Q: What is the target, and where does the binder sit?

A: It is a bacterial NIPSNAP family protein, possibly just one domain. The site spans helices, strands and a connecting loop.

Q: The target sequence is: MLKWKVAAILGVAFGLAGTMWGYAQQRQAPRFYELRTYTASPDRMDKLLARFRNHTTKLFEKHGMTNIGYWTAANGENADRTLIYIMAYPSREAREASWKAFGADPVWQKVAADSQADGVRLAEKVESRYMVPTDFSPMK

The starting minibinder, 80 residues long, is: RTILEAARDRLEKAQRAFEANRGDREAVEAAMKEVKALEGVLEDAEWDGFAEDDPALARSLKRSMAQFHRDVERELERLR

The two are predicted to dock like this:
């Protein structure tokens, strides 16, 4: 009587461990990505790039946003005024929290205002696209 | 303090400086540069999604900036 009850308990424990391992594997979501495209105002591309180089990229990392890469356009309309970059976040919810913290950072608030203190905007257009990796992406 | 709240405080400071210095062309020209910079900050905030965090403030700022811009334009024209 006792021996078969012990065997049943061990079998159930093994099955539960297997299902918990499967749930742990299923819980890991891919990272959340954002493609951002800036069109600089005329004669402002160098200032826009300098703001990113000297301030914005560091402030992104400070607030839990991962810099994936930064590009200028190699073709298309306004290529000489086009900055393209990709950010990664642990999740969409994390992206919202990070951007909110970034916007509330007094260092960023001062940089954003000072860089446009001559009355000319650095970017005339900003576009954003959210992305999730496919199963064949090397980066997840 | 959010980026919208910071923009509000800076707009209020610019409005006070403008009212205190009406008739001074250099001061009114500085007010024009300031309101254009603040309009840029608000538009960047809209693109970055901050307007959705406080939509009432974003709408209020947009109206106040537009009115201040018109007031500064009118004063520049008067001083022409």
């Amino acid at each position: 009587m006792l021996k078969w009850k012990v065997a049943a308990i061990l079998g159930v424990a093994f099955g539960l461990a297997g299902t918990m391992w499967g749930y742990a594997q299923q819980r890991q979501a891919p990272r959340f990505y954002e493609l951002r495209t800036y069109t600089a105002s005329p004669d402002r591309m160098d200032k826009l790039l300098a703001r990113f180089r000297n301030h914005t990229t560091k402030l992104f990392e400070k607030h839990g946003m991962t810099n994936i890469g930064y590009w200028t356009a190699a073709n298309g309309e306004n290529a000489d005024r086009t900055l393209i970059y990709i950010m990664a976040y642990p999740s969409r919810e994390a992206r919202e929290a990070s951007w909110k913290a970034f916007g509330a950072d007094p260092v960023w608030q001062k940089v954003a205002a000072d860089s446009q203190a001559d009355g000319v905007r650095l970017a005339e257009k900003v576009e954003s696209r959210y992305m999730v990796p496919t199963d064949f992406s090397p980066m997840k | 303090r959010t980026i919208l709240e910071a923009a509000r405080d800076r707009l209020e400071k610019a409005q006070r400086a403008f009212e205190a210095n009406r008739g001074d062309r250099e001061a009114v020209e500085a007010a024009m540069k300031e309101v254009k910079a603040l309009e840029g900050v608000l538009e960047d905030a809209e693109w970055d999604g901050f307007a959705e965090d406080d939509p009432a403030l974003a709408r209020s700022l947009k109206r106040s900036m537009a009115q201040f811009h018109r007031d500064v334009e009118r004063e520049l024209e008067r001083l022409r």

How should I read the comparisons?

A: All structures and binding effects here are computed predictions, not experimental measurements. Mutations are always in the binder, and each mutant is compared with the parent, the best design so far.

Q: What happens with methionine in place of Arg1 and leucine in place of Arg10?

A: Arg1's backbone hydrogen-bonds to target Gln109, and Arg10, in helix 1, rests on target Ala113. Computed binding goes down. No reliable pose emerges, and neither mutation can be singled out.

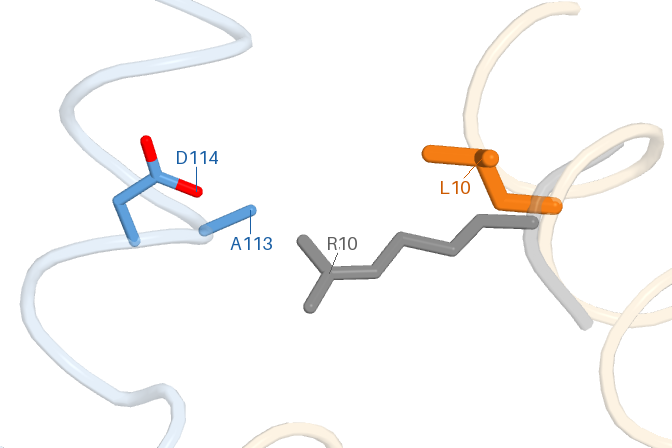
Leucine (orange) in place of Arg10 (gray), overlaid on the parent's pose beside target Ala113 and Asp114 (blue). Dashes in these pictures mark polar contacts in a single prediction; the text goes by what most predictions agree on, which may be fewer bonds.

Q: And methionine in place of Arg1 with alanine in place of Trp47?

A: Arg1 has its bond to target Gln109, while Trp47, in helix 2, lies along target Ala123 to Val126. This mutant comes out behind in the prediction. Its placement is uncertain, but losing the broad ring may cost packing.

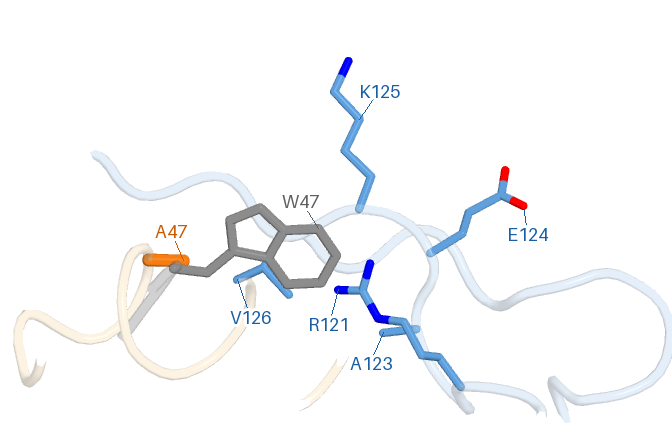
Alanine in place of Trp47, beside target Ala123 to Val126.

Q: What about glutamine in place of Asp48?

A: Asp48, in helix 2, forms a salt bridge with target Arg36 and touches Trp99. The mutant is predicted to bind far more weakly, with no dependable pose. This parent probably relies on that charge pair.

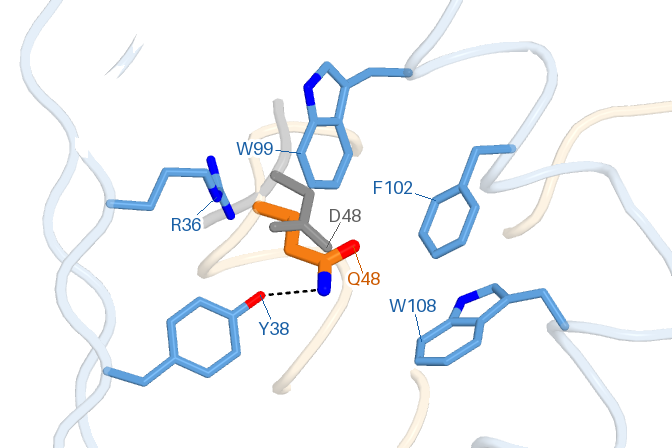
Glutamine in place of Asp48, near target Arg36 and Trp99.

Q: Tryptophan in place of Ala6, with leucine in place of Phe50?

A: Ala6, in helix 1, grazes target Gln109; Phe50, in a loop, rests on target Trp99 and Gly103. The pair is predicted to improve binding, and this becomes the parent. Trp6 covers target Gln109 and Ala113, while Leu50 has no lasting contact. The binder shifts, loosening Trp47's packing and pairing its Glu46 with target Arg36. The new ring may bury more surface, though either mutation could be responsible.

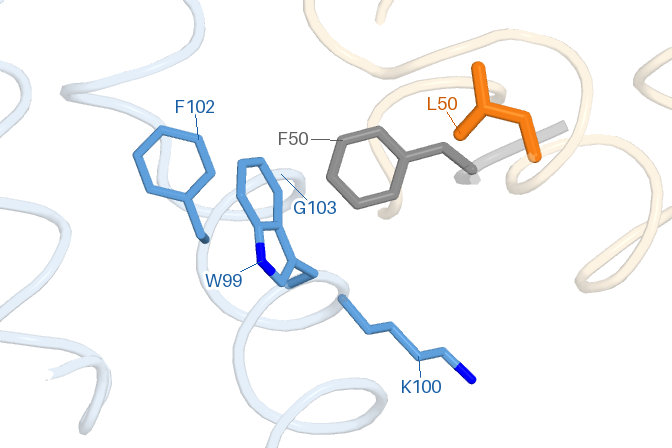
Leucine in place of Phe50, near target Trp99 and Gly103.

Q: How about glycine in place of both Ile3 and Glu46?

A: Ile3, in helix 1, touches target Gly103. Glu46, in helix 2, meets target Arg36 and Val126, close to the like-charged Glu34. Computed binding goes down sharply, and the pose is unresolved. Glycine removes side-chain contacts and may loosen both helices.

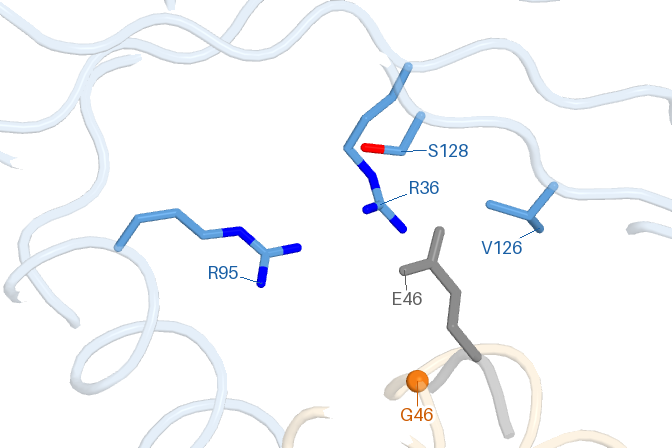
Glycine in place of Glu46, near target Arg36 and Val126.

Q: What does glutamine in place of Asp48 do in this parent?

A: Here Asp48 has no steady partner. The mutant comes out far ahead in the prediction and is carried forward. Gln48 lies against target Trp99, and the backbones of binder Ile3 and Trp47 hydrogen-bond to target Gly103 and Arg36, respectively. Binder Glu46 loses both its salt bridge and its like-charge neighbor. With Asp48's own bridge already gone, its charge was probably dispensable, so the same mutation can act oppositely in different parents.

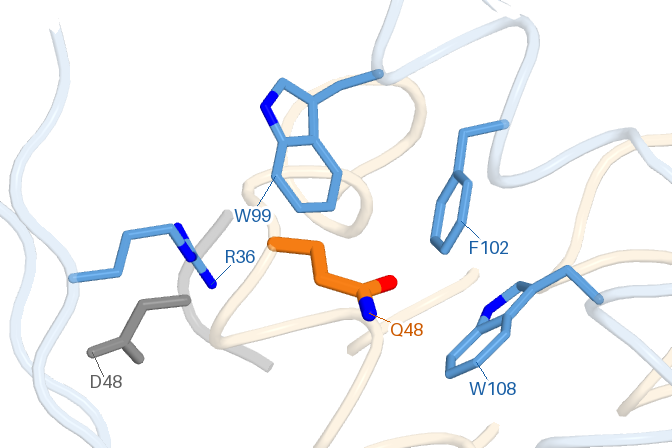
Glutamine in place of Asp48, with the parent overlaid on the mutant's pose, near target Arg36 and Trp99.

Q: Lysine in place of Gln48, with tyrosine in place of Leu50?

A: Both old residues now touch target Trp99. The combination is predicted to be very harmful. Neither replacement holds a contact, and backbone bonds to target Gln109 and Arg36 disappear. That arginine may repel the lysine, though tyrosine could contribute too.

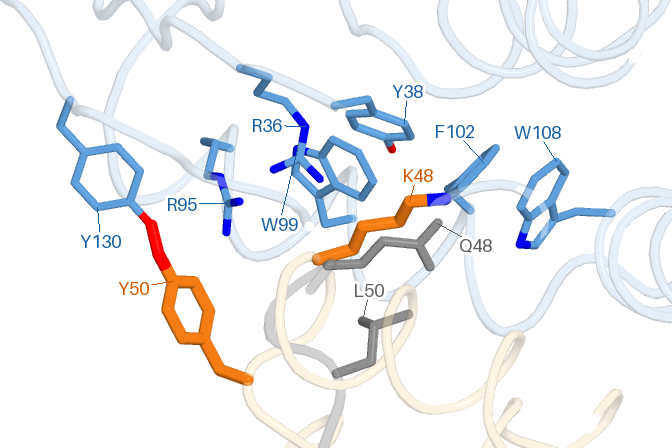
Lysine in place of Gln48 and tyrosine in place of Leu50, near target Arg36 and Trp99.

Q: And asparagine in place of Gln48?

A: This shortens the amide side chain lying against target Trp99. Computed binding goes down. Asn48 keeps that contact and hydrogen-bonds to target Arg36 and Arg95, but binder Trp47 loses its backbone bond to Arg36. The new bonds apparently fail to compensate.

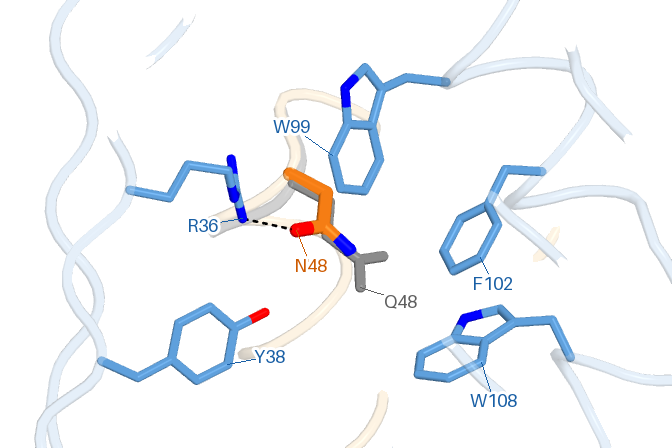
Asparagine in place of Gln48, near target Arg36 and Trp99.

Q: What of histidine in place of Ile3 and leucine in place of Gln48?

A: Ile3 touches target Gly103 and Gln109, and Gln48 touches target Trp99. The mutant is predicted to bind much more weakly. Without a trustworthy pose, contacts cannot explain why.

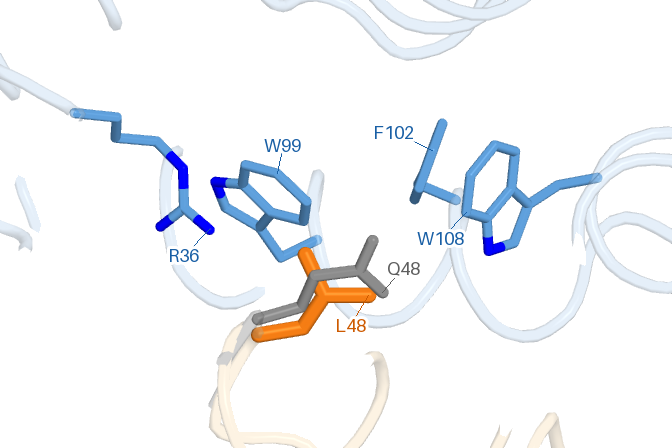
Leucine in place of Gln48, overlaid on the parent's pose near target Arg36 and Trp99.

Q: Methionine in place of Val41?

A: Val41, in helix 2, sits against target Ala112 and Ala113. The mutation is predicted to impair binding severely. Methionine reaches the same alanines, but binder Asp44 loses its links to target Arg51 and Gln116. The longer side chain may push the helix out of position.

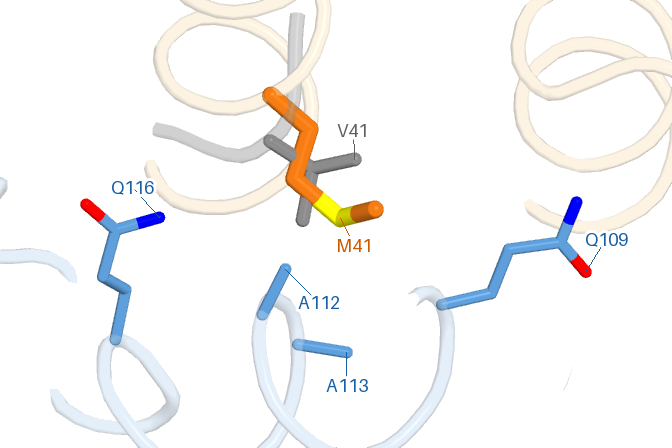
Methionine in place of Val41, facing target Ala112 and Ala113.

Q: How does tyrosine in place of Gly40 fare?

A: Gly40, in helix 2, only brushes target Gln116 and Arg121. The mutant comes out behind in the prediction. Tyrosine spreads over target Gln116 and Gly119 to Arg121, hydrogen-bonding to Gly119's backbone. However, binder Asp44 loses its salt bridge to target Arg51, which may outweigh the added packing.

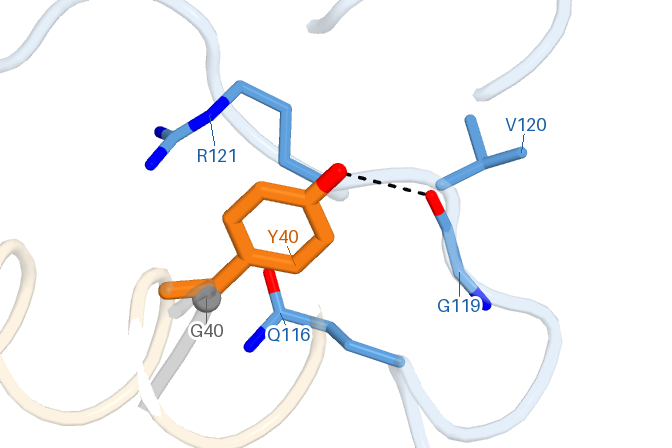
Tyrosine in place of Gly40, near target Gln116, Gly119 and Arg121.

Q: Isoleucine in place of Lys33, with phenylalanine in place of Val41?

A: Lys33, in helix 2, skims target Ala117 to Gly119, and Val41 faces target Ala112 and Ala113. Computed binding goes down steeply. No clear pose results; crowding at position 41 is plausible but not isolated.

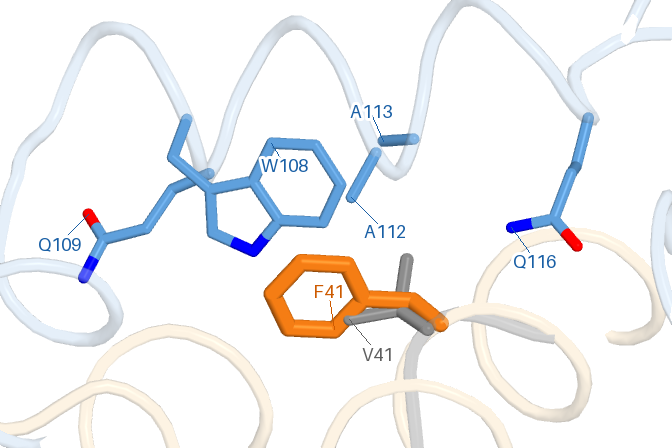
Phenylalanine in place of Val41, overlaid on the parent's pose near target Ala112 and Ala113.

Q: What about valine in place of Ile3 and isoleucine in place of Leu50?

A: Ile3 meets target Gly103 and Gln109, and Leu50 meets target Trp99. This mutant comes out far behind in the prediction. Ile50 keeps its partner, but Val3 retains only packing against target Gly103, without the backbone bond. Binder Asp44 also releases target Gln116. Exact shape seems to matter even among similar hydrophobic residues.

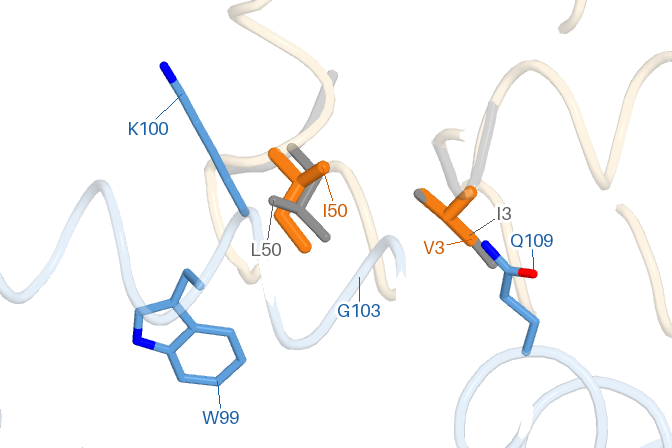
Valine in place of Ile3 and isoleucine in place of Leu50, near target Trp99, Gly103 and Gln109.

Q: Asparagine in place of Ile3, with tyrosine in place of Glu43?

A: Ile3 has those same contacts, and Glu43, in helix 2, forms a salt bridge with target Arg121. The pair is predicted to be strongly harmful. Tyr43 hydrogen-bonds to the backbone of target Ala123 and Glu124, but binder Trp47 loses its packing there. The salt bridge and position 3's backbone bond also vanish, and together these losses probably dominate.

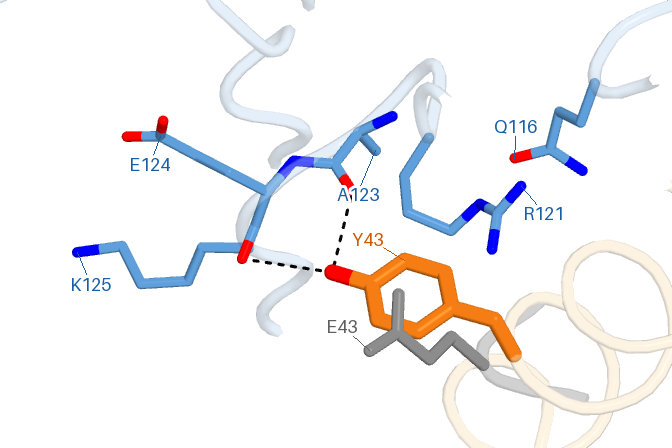
Tyrosine in place of Glu43, near target Arg121, Ala123 and Glu124.

Q: And alanine in place of both Trp6 and Trp47?

A: Trp6 covers target Gln109 and Ala113; Trp47 covers target Ala123 to Val126. Computed binding goes down greatly. Ala6 hardly reaches the target, and Ala47 keeps only target Val126 and the backbone bond to Arg36. Lost ring packing is the likely cause, with each ring's share unknown.

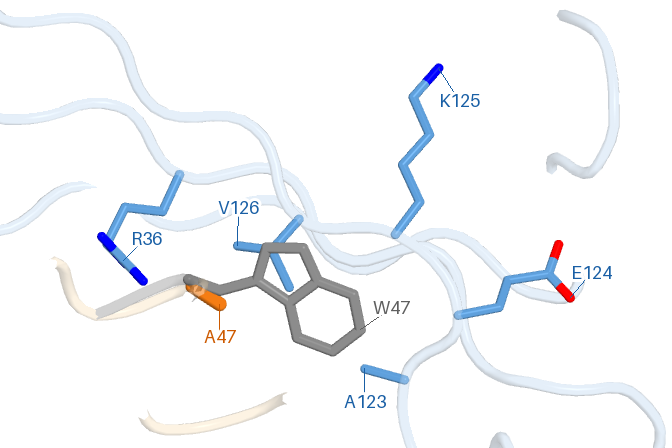
Alanine in place of Trp47, near target Arg36 and Ala123 to Val126.

Q: Alanine in place of Gly40, with glutamate in place of Asp44?

A: Gly40 makes little contact, while Asp44, a helical turn away, bonds to target Arg51 and Gln116. The mutant is predicted to bind more tightly and becomes the parent. Ala40 nestles against target Gly119 and Arg121. Glu44 keeps both bonds, adds packing against target Gln116, Arg121 and Ala123, and hydrogen-bonds to Ala123's backbone, although binder Glu43 loses its salt bridge. Glutamate's reach and alanine's small, helix-favoring side chain may both help.

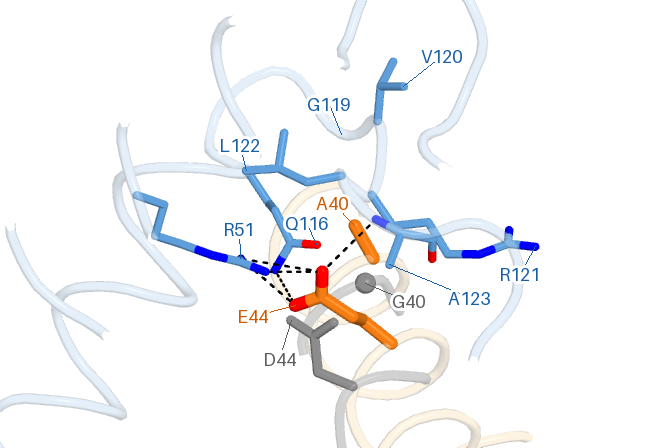
Alanine in place of Gly40 and glutamate in place of Asp44, near target Arg51, Gln116 and Arg121.

Q: What about valine in place of Ala37 and tyrosine in place of Leu50?

A: Ala37, in helix 2, touches target Ala117, and Leu50 now touches target Trp99, Phe102 and Gly103. The pair is predicted to impair binding greatly. Val37 adds target Ala113, and Tyr50 hydrogen-bonds to the backbone of target Trp99 and Gly103. Yet binder Ala40 and Glu44 lose some packing, suggesting that the extra bulk displaces helix 2.

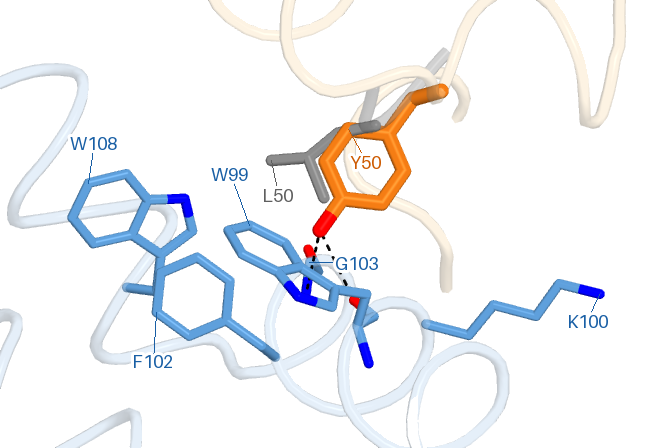
Tyrosine in place of Leu50, near target Trp99, Phe102 and Gly103.

Q: And lysine in place of Glu44?

A: Glu44 pairs with target Arg51 and hydrogen-bonds to Gln116 and Ala123. This mutant comes out far behind in the prediction and cannot be placed reliably. Reversing the charge probably turns attraction to the arginine into repulsion.

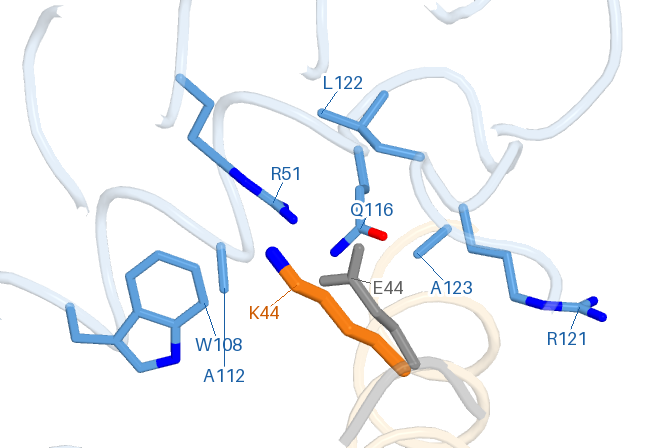
Lysine in place of Glu44, overlaid on the parent's pose near target Arg51, Gln116 and Ala123.

Q: Which design is best overall?

A: The one carrying Trp6, Ala40, Glu44, Gln48 and Leu50. It is predicted to bind far more tightly than the start, with a confidently modelled interface.

Its sequence is: RTILEWARDRLEKAQRAFEANRGDREAVEAAMKEVKALEAVLEEAEWQGLAEDDPALARSLKRSMAQFHRDVERELERLR

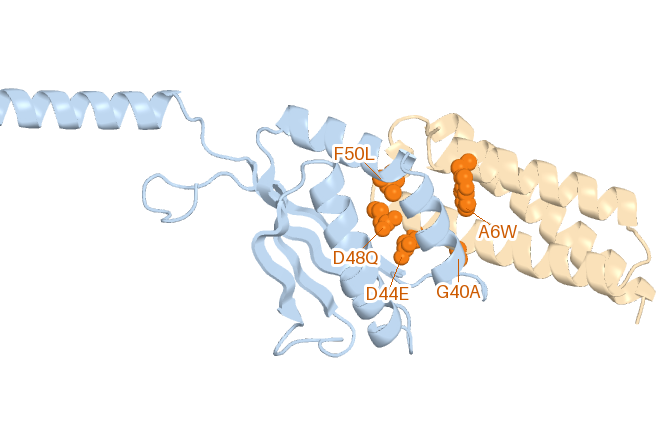
The final complex, with the target pale blue, the binder pale orange and side chains that differ from the start as orange spheres.

Q: So what does this target want from a binder?

A: Along helix 2, the predictions favor glutamate at 44 for target Arg51, Gln116 and Ala123, and tryptophan at 47 along target Glu124 to Val126. In the final pose they favor glutamine at 48, which hydrogen-bonds to target Tyr38 and, through its backbone, Arg36. Compact residues suit 37, 40 and 41, where the target lies close.

Around that core, they favor isoleucine at 3 by target Gly103, tryptophan at 6 over target Gln109 and Ala113, and leucine at 50 against target Trp99, though that evidence comes from paired mutations. They disfavor lysine at 44 and probably 48, bulk at 40 or 41, stripping the tryptophans, and new contacts gained at the expense of position 44's network.